A methionine sits on a strand of CusF, right after a loop that ends in an alanine and a proline, and the starting nanobody rests a cluster of phenylalanines against it. CusF, our target, is a copper and silver efflux protein from Gammaproteobacteria. Every structure and effect described here comes from a structural model, so treat each as a plausible prediction that no experiment has checked.

The target sequence: MVKTSSLAAWGLGLWLAAGTVWAGDAGQALSEGEIRRIDADSQRITLRHGPIENLGMAPMTMRFTLVDGASLEGLAVGDLVRFRAEQRDGAYVVSELQRAD

The starting nanobody: QVQLQESGGGLVQAGGSLRLSCAASGRTSSIKLSGWFRQAPGKEREFVAAVSWSDGRTYNADSVKGRFTISRDNAKNTVSLQMNSLKPEDTAVYYCAAAVGGDDFYYVFDYWGQGTQVTVSS

This is the structural model for those sequences.
Amino acid sequence: MVKTSSLAAWGLGLWLAAGTVWAGDAGQALSEGEIRRIDADSQRITLRHGPIENLGMAPMTMRFTLVDGASLEGLAVGDLVRFRAEQRDGAYVVSELQRAD
Amino acid sequence: QVQLQESGGGLVQAGGSLRLSCAASGRTSSIKLSGWFRQAPGKEREFVAAVSWSDGRTYNADSVKGRFTISRDNAKNTVSLQMNSLKPEDTAVYYCAAAVGGDDFYYVFDYWGQGTQVTVSS
């Protein structure tokens, strides 16, 4: 069967593997969002984000402080990103941040 | 445009309950999501709960899941927050907020109330 097309690609469901890694590895998937503002001097970003499941947070626009080496390098306003948000000491922080491809 | 007025704050003992209400007036048909945030002294404002006006889906911060319940009354344009099993850590000013901007998947809270103090004593 065959052919590249449809199928093979699908069979790559590999999504399995990918999905398994996300679901099993972190206990929670990365959240998704769009960068609305970058405050590089204070290492903060404003994200228009989808649901943040590990925080029970609705889709909204919120400001986060970057921690744990999360970097703004290569990122700009308007970029779609995947990120891990946490709440530490009463503040919202982002500990992982990467452009979504 | 949209005005929000909170009520129901006060002093309560740990383990007690309190119900906050938020009345909306003005162009209330434009509200897509209503919610509650709180801010304790020296801390940043924190999301507590929200409810969608279109489908009734609710969101609850993990720190309050199982203790707080958000509800809406479309006929009265009010949103309430039932707070049970209160802890001293819940002490904060609670703000009602409404989102009218953005698309259905990304809300922007444009309107805020003045806040109501909740104090939980041990």

Numbering runs sequentially along each chain, with no antibody scheme. That methionine is the target's M60, met by the binder's framework residues F37 and F47 and by F109 in CDR3. The binder's Y59 and Y107 lie against the neighboring target P59. Nearby, binder Y106 covers target R48 and H49, and binder D103 forms a salt bridge with that same arginine.

The first step pairs L33->M in CDR1 with S52->D in CDR2, and together they are predicted to strengthen binding. The old leucine only grazes target A58, whereas the longer, flexible methionine settles against it. Binder F47 also reaches A58, although binder D62 loses its backbone hydrogen bond to target L55. Position 52 has no stable contact before or after. Better cover for the small alanine is a reasonable explanation, but the two mutations are not tested separately. Both are carried forward.

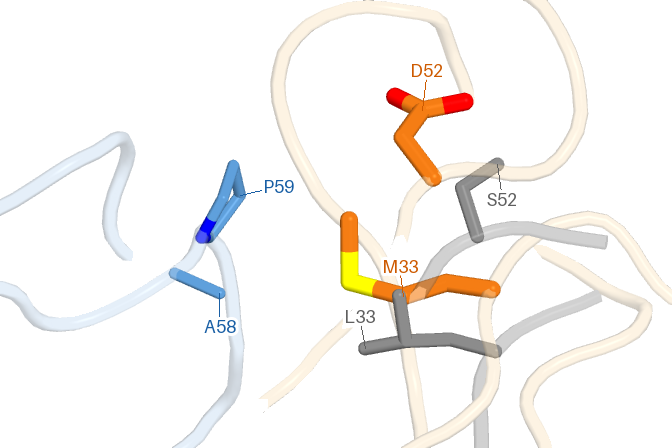
L33->M and S52->D near target A58 and P59, with old side chains in gray, new ones in orange and target residues in blue. These views use one predicted model apiece and draw its polar contacts as dashes; a bond that most other predictions lack is treated as absent in the text.

Next come M33->D and Y59->L, which are predicted to weaken binding sharply. In the best design so far, both binder residues touch target A58, and the CDR2 tyrosine also lies against P59. The variant has no reliable bound position. A charge beside this nonpolar loop could be costly, as could losing the aromatic ring, and neither mutation is kept.

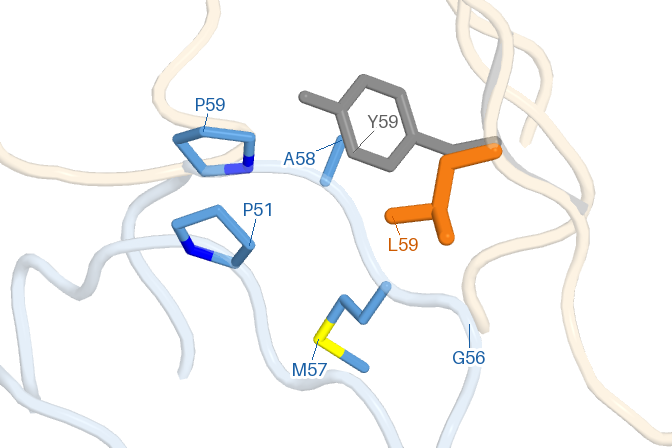
Y59->L laid onto the earlier pose, beside target M57, A58 and P59.

Combining Y59->N with Y107->S is also predicted to weaken binding greatly. Both binder tyrosines rest on target P59, and without them the nanobody cannot be placed with confidence. Aromatic faces stack well on proline rings, so small polar replacements probably leave that surface poorly covered. How the loss divides between them is unknown.

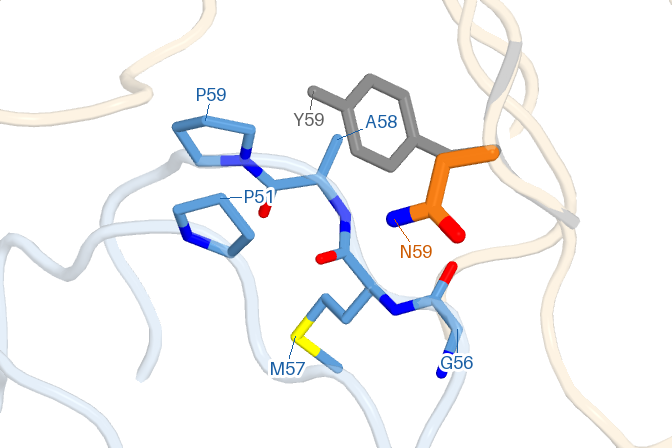
Y59->N laid onto the earlier pose, with target P51 and the stretch from G56 to P59.

Y106->D, alone in CDR3, is predicted to weaken binding by a wide margin. The tyrosine lies across target R48 and H49, while the aspartate variant yields no trustworthy arrangement. An acid near an arginine sounds attractive, but in this pose the broad ring seems to supply something a short carboxylate cannot.

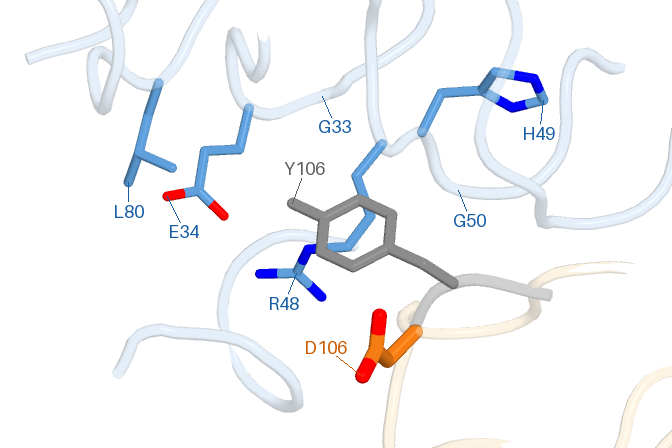
Y106->D near target E34, R48, H49 and G50.

With R57->I and F109->G, predicted binding again becomes much weaker. Binder R57 in CDR2 had formed a salt bridge with target E53, and binder F109 had pressed against target M60. Isoleucine cannot pair with a charge, and glycine has no side chain to offer the methionine. Either loss might explain why the complex no longer takes a dependable shape.

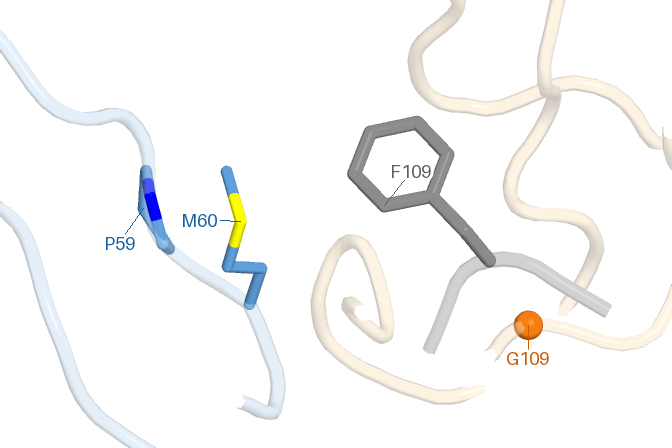
F109->G laid onto the earlier pose, next to target P59 and M60.

The CDR3 mutation V100->T is predicted to leave binding about the same. Neither valine nor the similarly shaped threonine keeps up contact with CusF, so the added hydroxyl has no evident partner there. The valine stays.

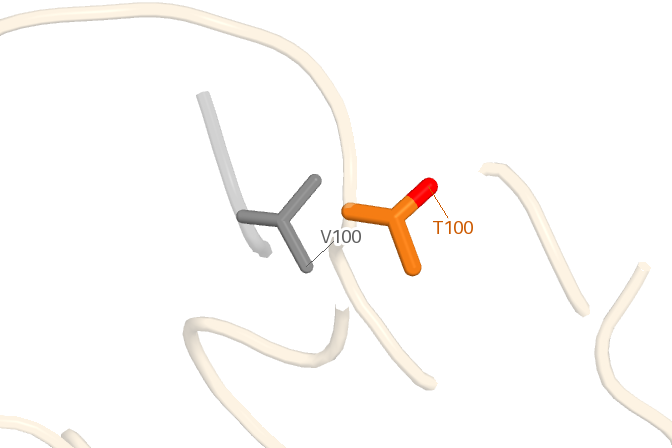
V100->T, with no target residue close enough to draw.

F105->D makes little difference to predicted binding. The phenylalanine only brushes target H49, G50 and P59, and the aspartate only brushes R48. In the framework, binder E44 gains a backbone hydrogen bond to target G90 and binder E46 meets target Y92, without a net benefit. This side chain appears peripheral, and the mutation is not adopted.

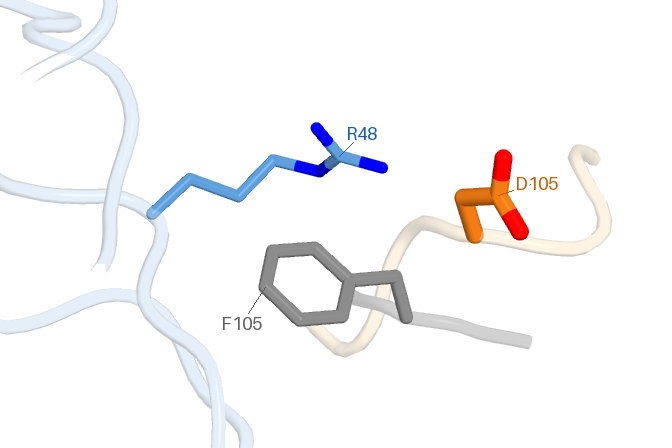
F105->D beside target R48, with the old binder laid onto the new pose.

Putting M33->V together with Y106->D is predicted to weaken binding severely. The pair removes both the methionine on target A58 and the ring on target R48 and H49, and no convincing pose remains. Y106->D already did comparable damage alone in this design, so we learn little about the valine.

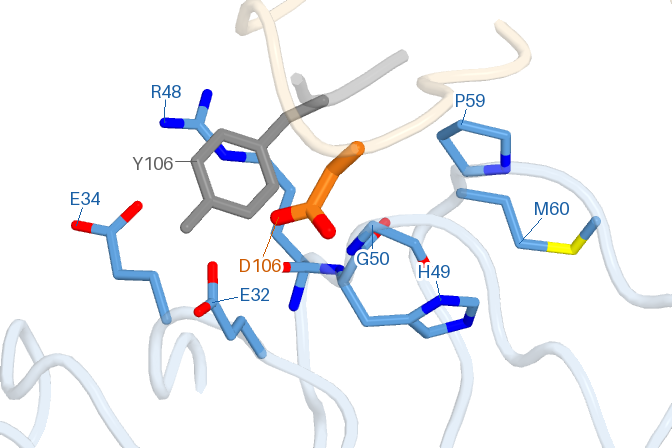
Y106->D laid onto the earlier pose, among target R48, H49, P59 and M60.

Y106->I is predicted to weaken binding, though less than aspartate does. Isoleucine still touches target R48 and H49 and extends to P59 and M60. Binder E46 also meets target Y92, and binder D62 recovers its backbone bond to target L55. These added contacts do not explain the decline. Perhaps this pose suits a flat ring best, with a branched hydrocarbon as a partial substitute. The best design so far still carries only L33->M and S52->D.

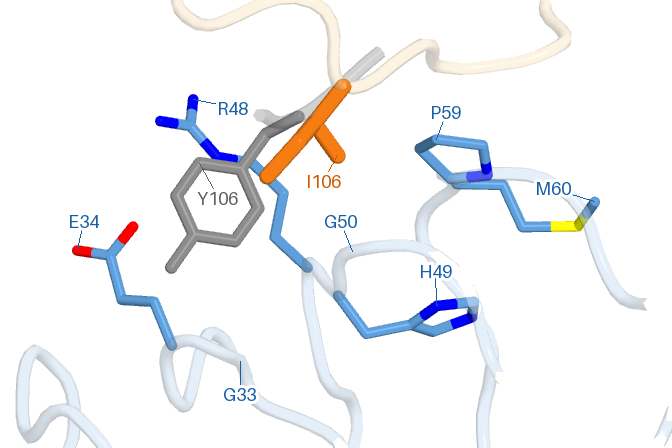
Y106->I with target R48, H49, P59 and M60.

A99->R, near the start of CDR3, is predicted to strengthen binding. Alanine has no lasting contact with the target, but arginine reaches far enough to donate a hydrogen bond to the backbone of target P59. The pose shifts as well. Binder D62 regains its backbone bond to target L55, binder D104 forms a backbone hydrogen bond with target R48, and binder Y107 moves against that arginine. Meanwhile, binder Y106 leaves target R48 and H49. The gain may come from the new bond, the rearrangement or both, and this becomes the best design so far.

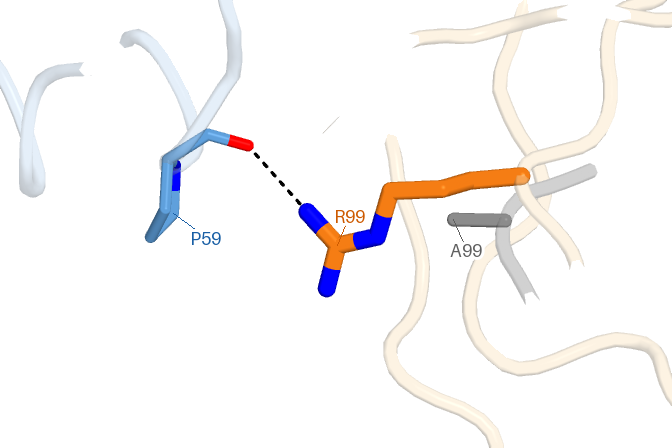
A99->R next to target P59.

From this new design, F109->L is predicted to weaken binding substantially. Phenylalanine sits against target M60, whereas leucine fails to hold any contact. Binder D62 also loses its bond to target L55, and binder Y107 comes off target H49. Being hydrophobic is apparently not enough here. Methionine interacts favorably with aromatic rings, and leucine has neither the flat face nor the reach.

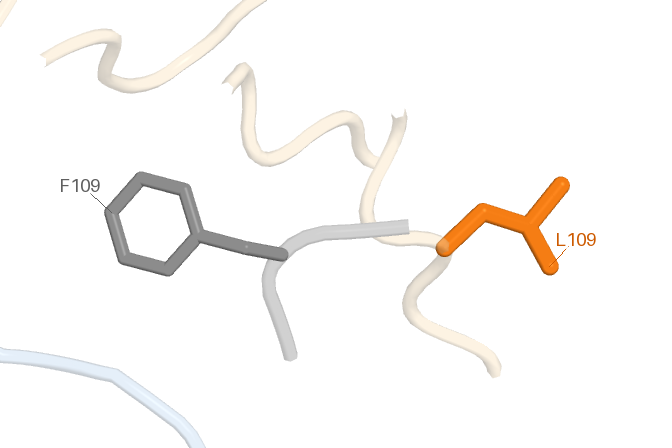
F109->L with the old binder laid onto the new pose and no target residue near enough to draw.

R99->K keeps the positive charge and is predicted to weaken binding. Lysine still hydrogen bonds to the backbone of target P59, so the contacts alone do not account for the difference. Arginine's broad, planar tip may offer better bonding geometry than lysine's single amino group.

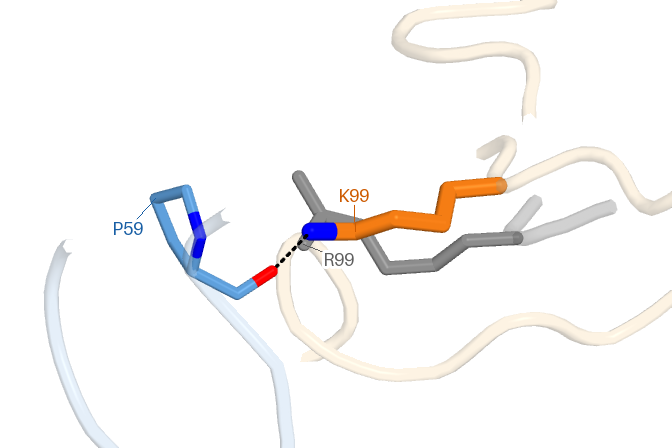
R99->K beside target P59.

The step combining Y106->F and F109->L brings a large predicted weakening. In the shifted pose, binder Y106 makes a backbone hydrogen bond with target T61, while binder F109 rests on target M60. Neither replacement stays in touch with CusF. Binder D104 loses its bond to target R48, and binder Y107 leaves both R48 and H49. Since F109->L is very damaging alone, the missing tyrosine hydroxyl cannot be assigned the blame.

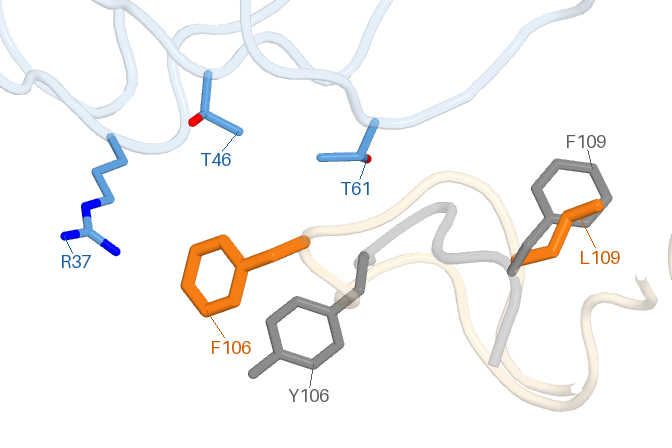
Y106->F and F109->L with target R37, T46 and T61, the old binder laid onto the new pose.

R99->S is predicted to weaken binding heavily. The hydrogen bond to target P59 disappears, along with binder D104's bond to target R48 and binder Y107's contact with target H49. Serine can donate a hydrogen bond but is presumably too short to deliver it. A need for a long donor would fit the whole series: alanine and serine do not reach, lysine does, and arginine fares best.

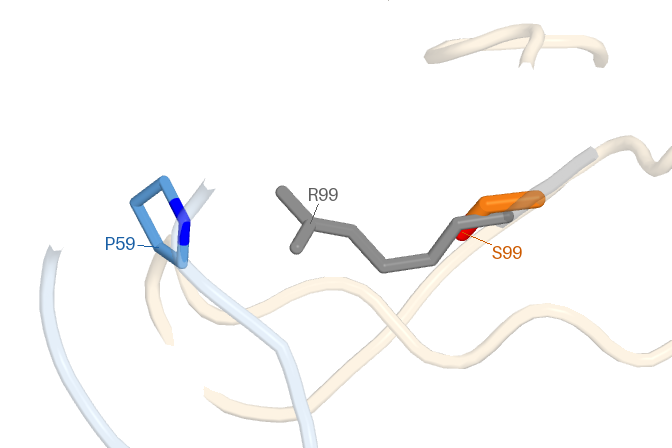
R99->S near target P59.

For Y107->V, the prediction is much weaker binding. The tyrosine spans target R48, H49, P59 and M60, and its backbone pairs with that of T61. Valine retains only a glancing contact with T61, and binder R99 loses its bond to target P59. A large ring seems necessary to bridge these parts of the site, and it may also steady the rest of CDR3.

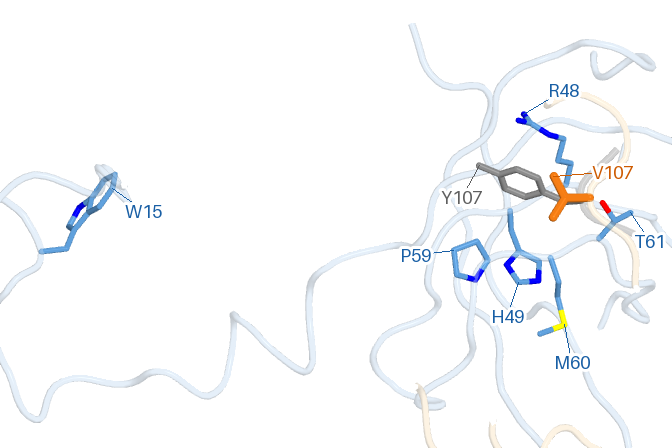
Y107->V among target R48, H49, P59, M60 and T61.

F105->Y leaves predicted binding essentially unchanged. The backbone hydrogen bond with target R48 survives, and the tyrosine both leans on target R36 and hydrogen bonds to it. A polar contact at the rim may do little more than replace bonds to water. The phenylalanine is retained.

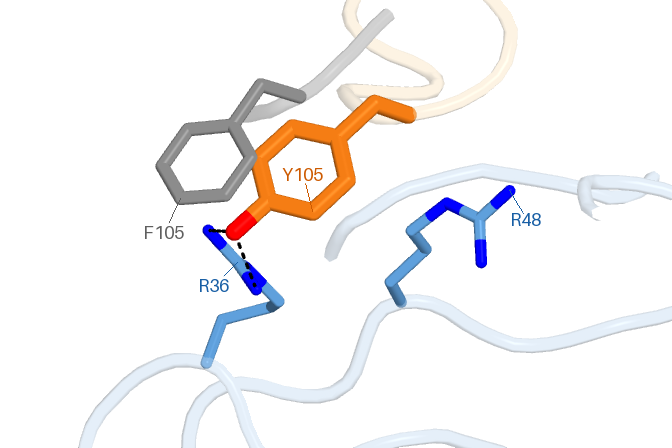
F105->Y with target R36 and R48.

D104->N is predicted to have no appreciable effect on binding. The aspartate makes a backbone hydrogen bond with target R48, while the neutral asparagine has no persistent contact. Neither that bond nor the charge appears to contribute much, and the design that introduced R99 remains the best so far.

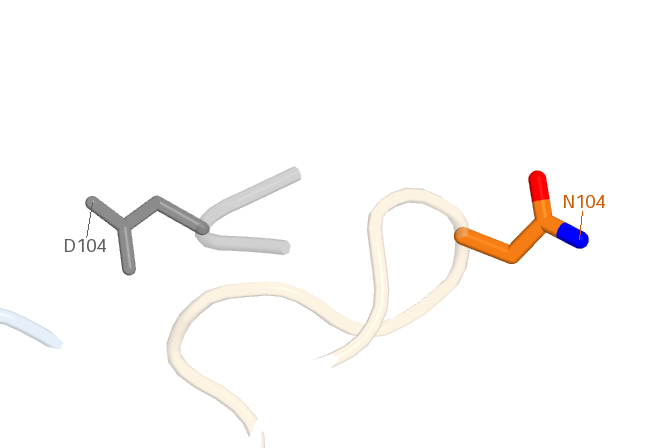
D104->N with the old binder laid onto the new pose and no target residue within drawing distance.

Y106->D, now made with R99 in place, is predicted to strengthen binding, and it is kept. Aspartate preserves the backbone hydrogen bond with target T61, although binder D104 loses its bond to target R48. The same mutation was very harmful before A99->R, when the tyrosine covered target R48 and H49. In the shifted pose binder Y107 covers them, which probably makes the ring at 106 dispensable. No new contact explains the gain itself, though a negative charge may suit the nearby target R36 and R48.

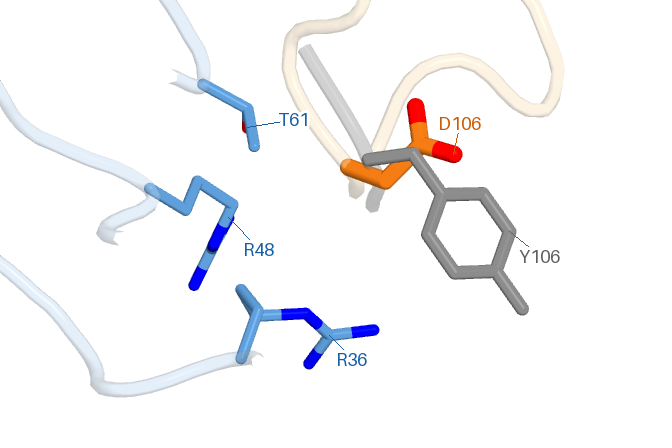
Y106->D near target R36, R48 and T61.

That makes the best design overall the one carrying L33->M, S52->D, A99->R and Y106->D. Its interface is modelled with confidence, and it is predicted to bind far more strongly than the starting nanobody.

The final sequence: QVQLQESGGGLVQAGGSLRLSCAASGRTSSIKMSGWFRQAPGKEREFVAAVDWSDGRTYNADSVKGRFTISRDNAKNTVSLQMNSLKPEDTAVYYCAARVGGDDFDYVFDYWGQGTQVTVSS

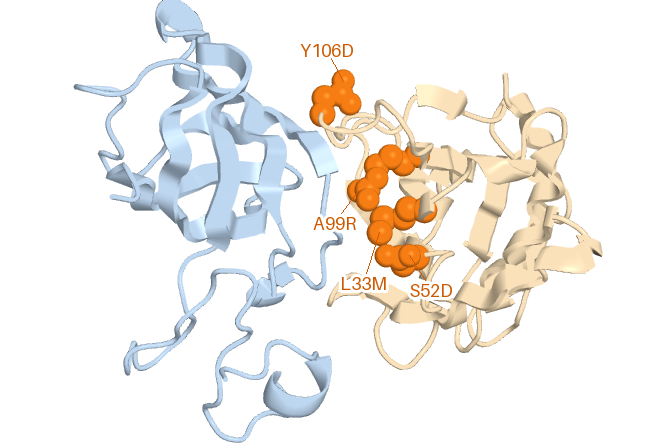
The whole final complex, with the target in pale blue, the binder in pale orange and the side chains that differ from the start as orange spheres.

What the predictions favor against CusF is, above all, aromatic cover for the target's stretch from M57 to M60. Binder F37, F47 and F109 gather around M60, binder Y59 lies on A58 and P59, and binder Y107 connects that patch to R48 and H49. The evidence is most direct for the rings at 107 and 109, where smaller aliphatic side chains are very costly. Binder M33, Y59 and R57, the last paired with target E53, also look worth keeping, although they were only changed alongside other mutations.

Around this core, the predictions favor a long hydrogen bond donor at binder position 99, preferably arginine, to reach the backbone of target P59. The favored pose also has backbone bonds from binder 106 and 107 to target T61. Positions 100, 104 and 105 tolerate the substitutions tried but gain nothing from them. Avoid shrinking the central aromatics, shortening residue 99 or assuming that extra contacts mean stronger predicted binding. At position 106, match the side chain to the pose: tyrosine while it covers target R48 and H49, and aspartate once R99 is present and Y107 does that job.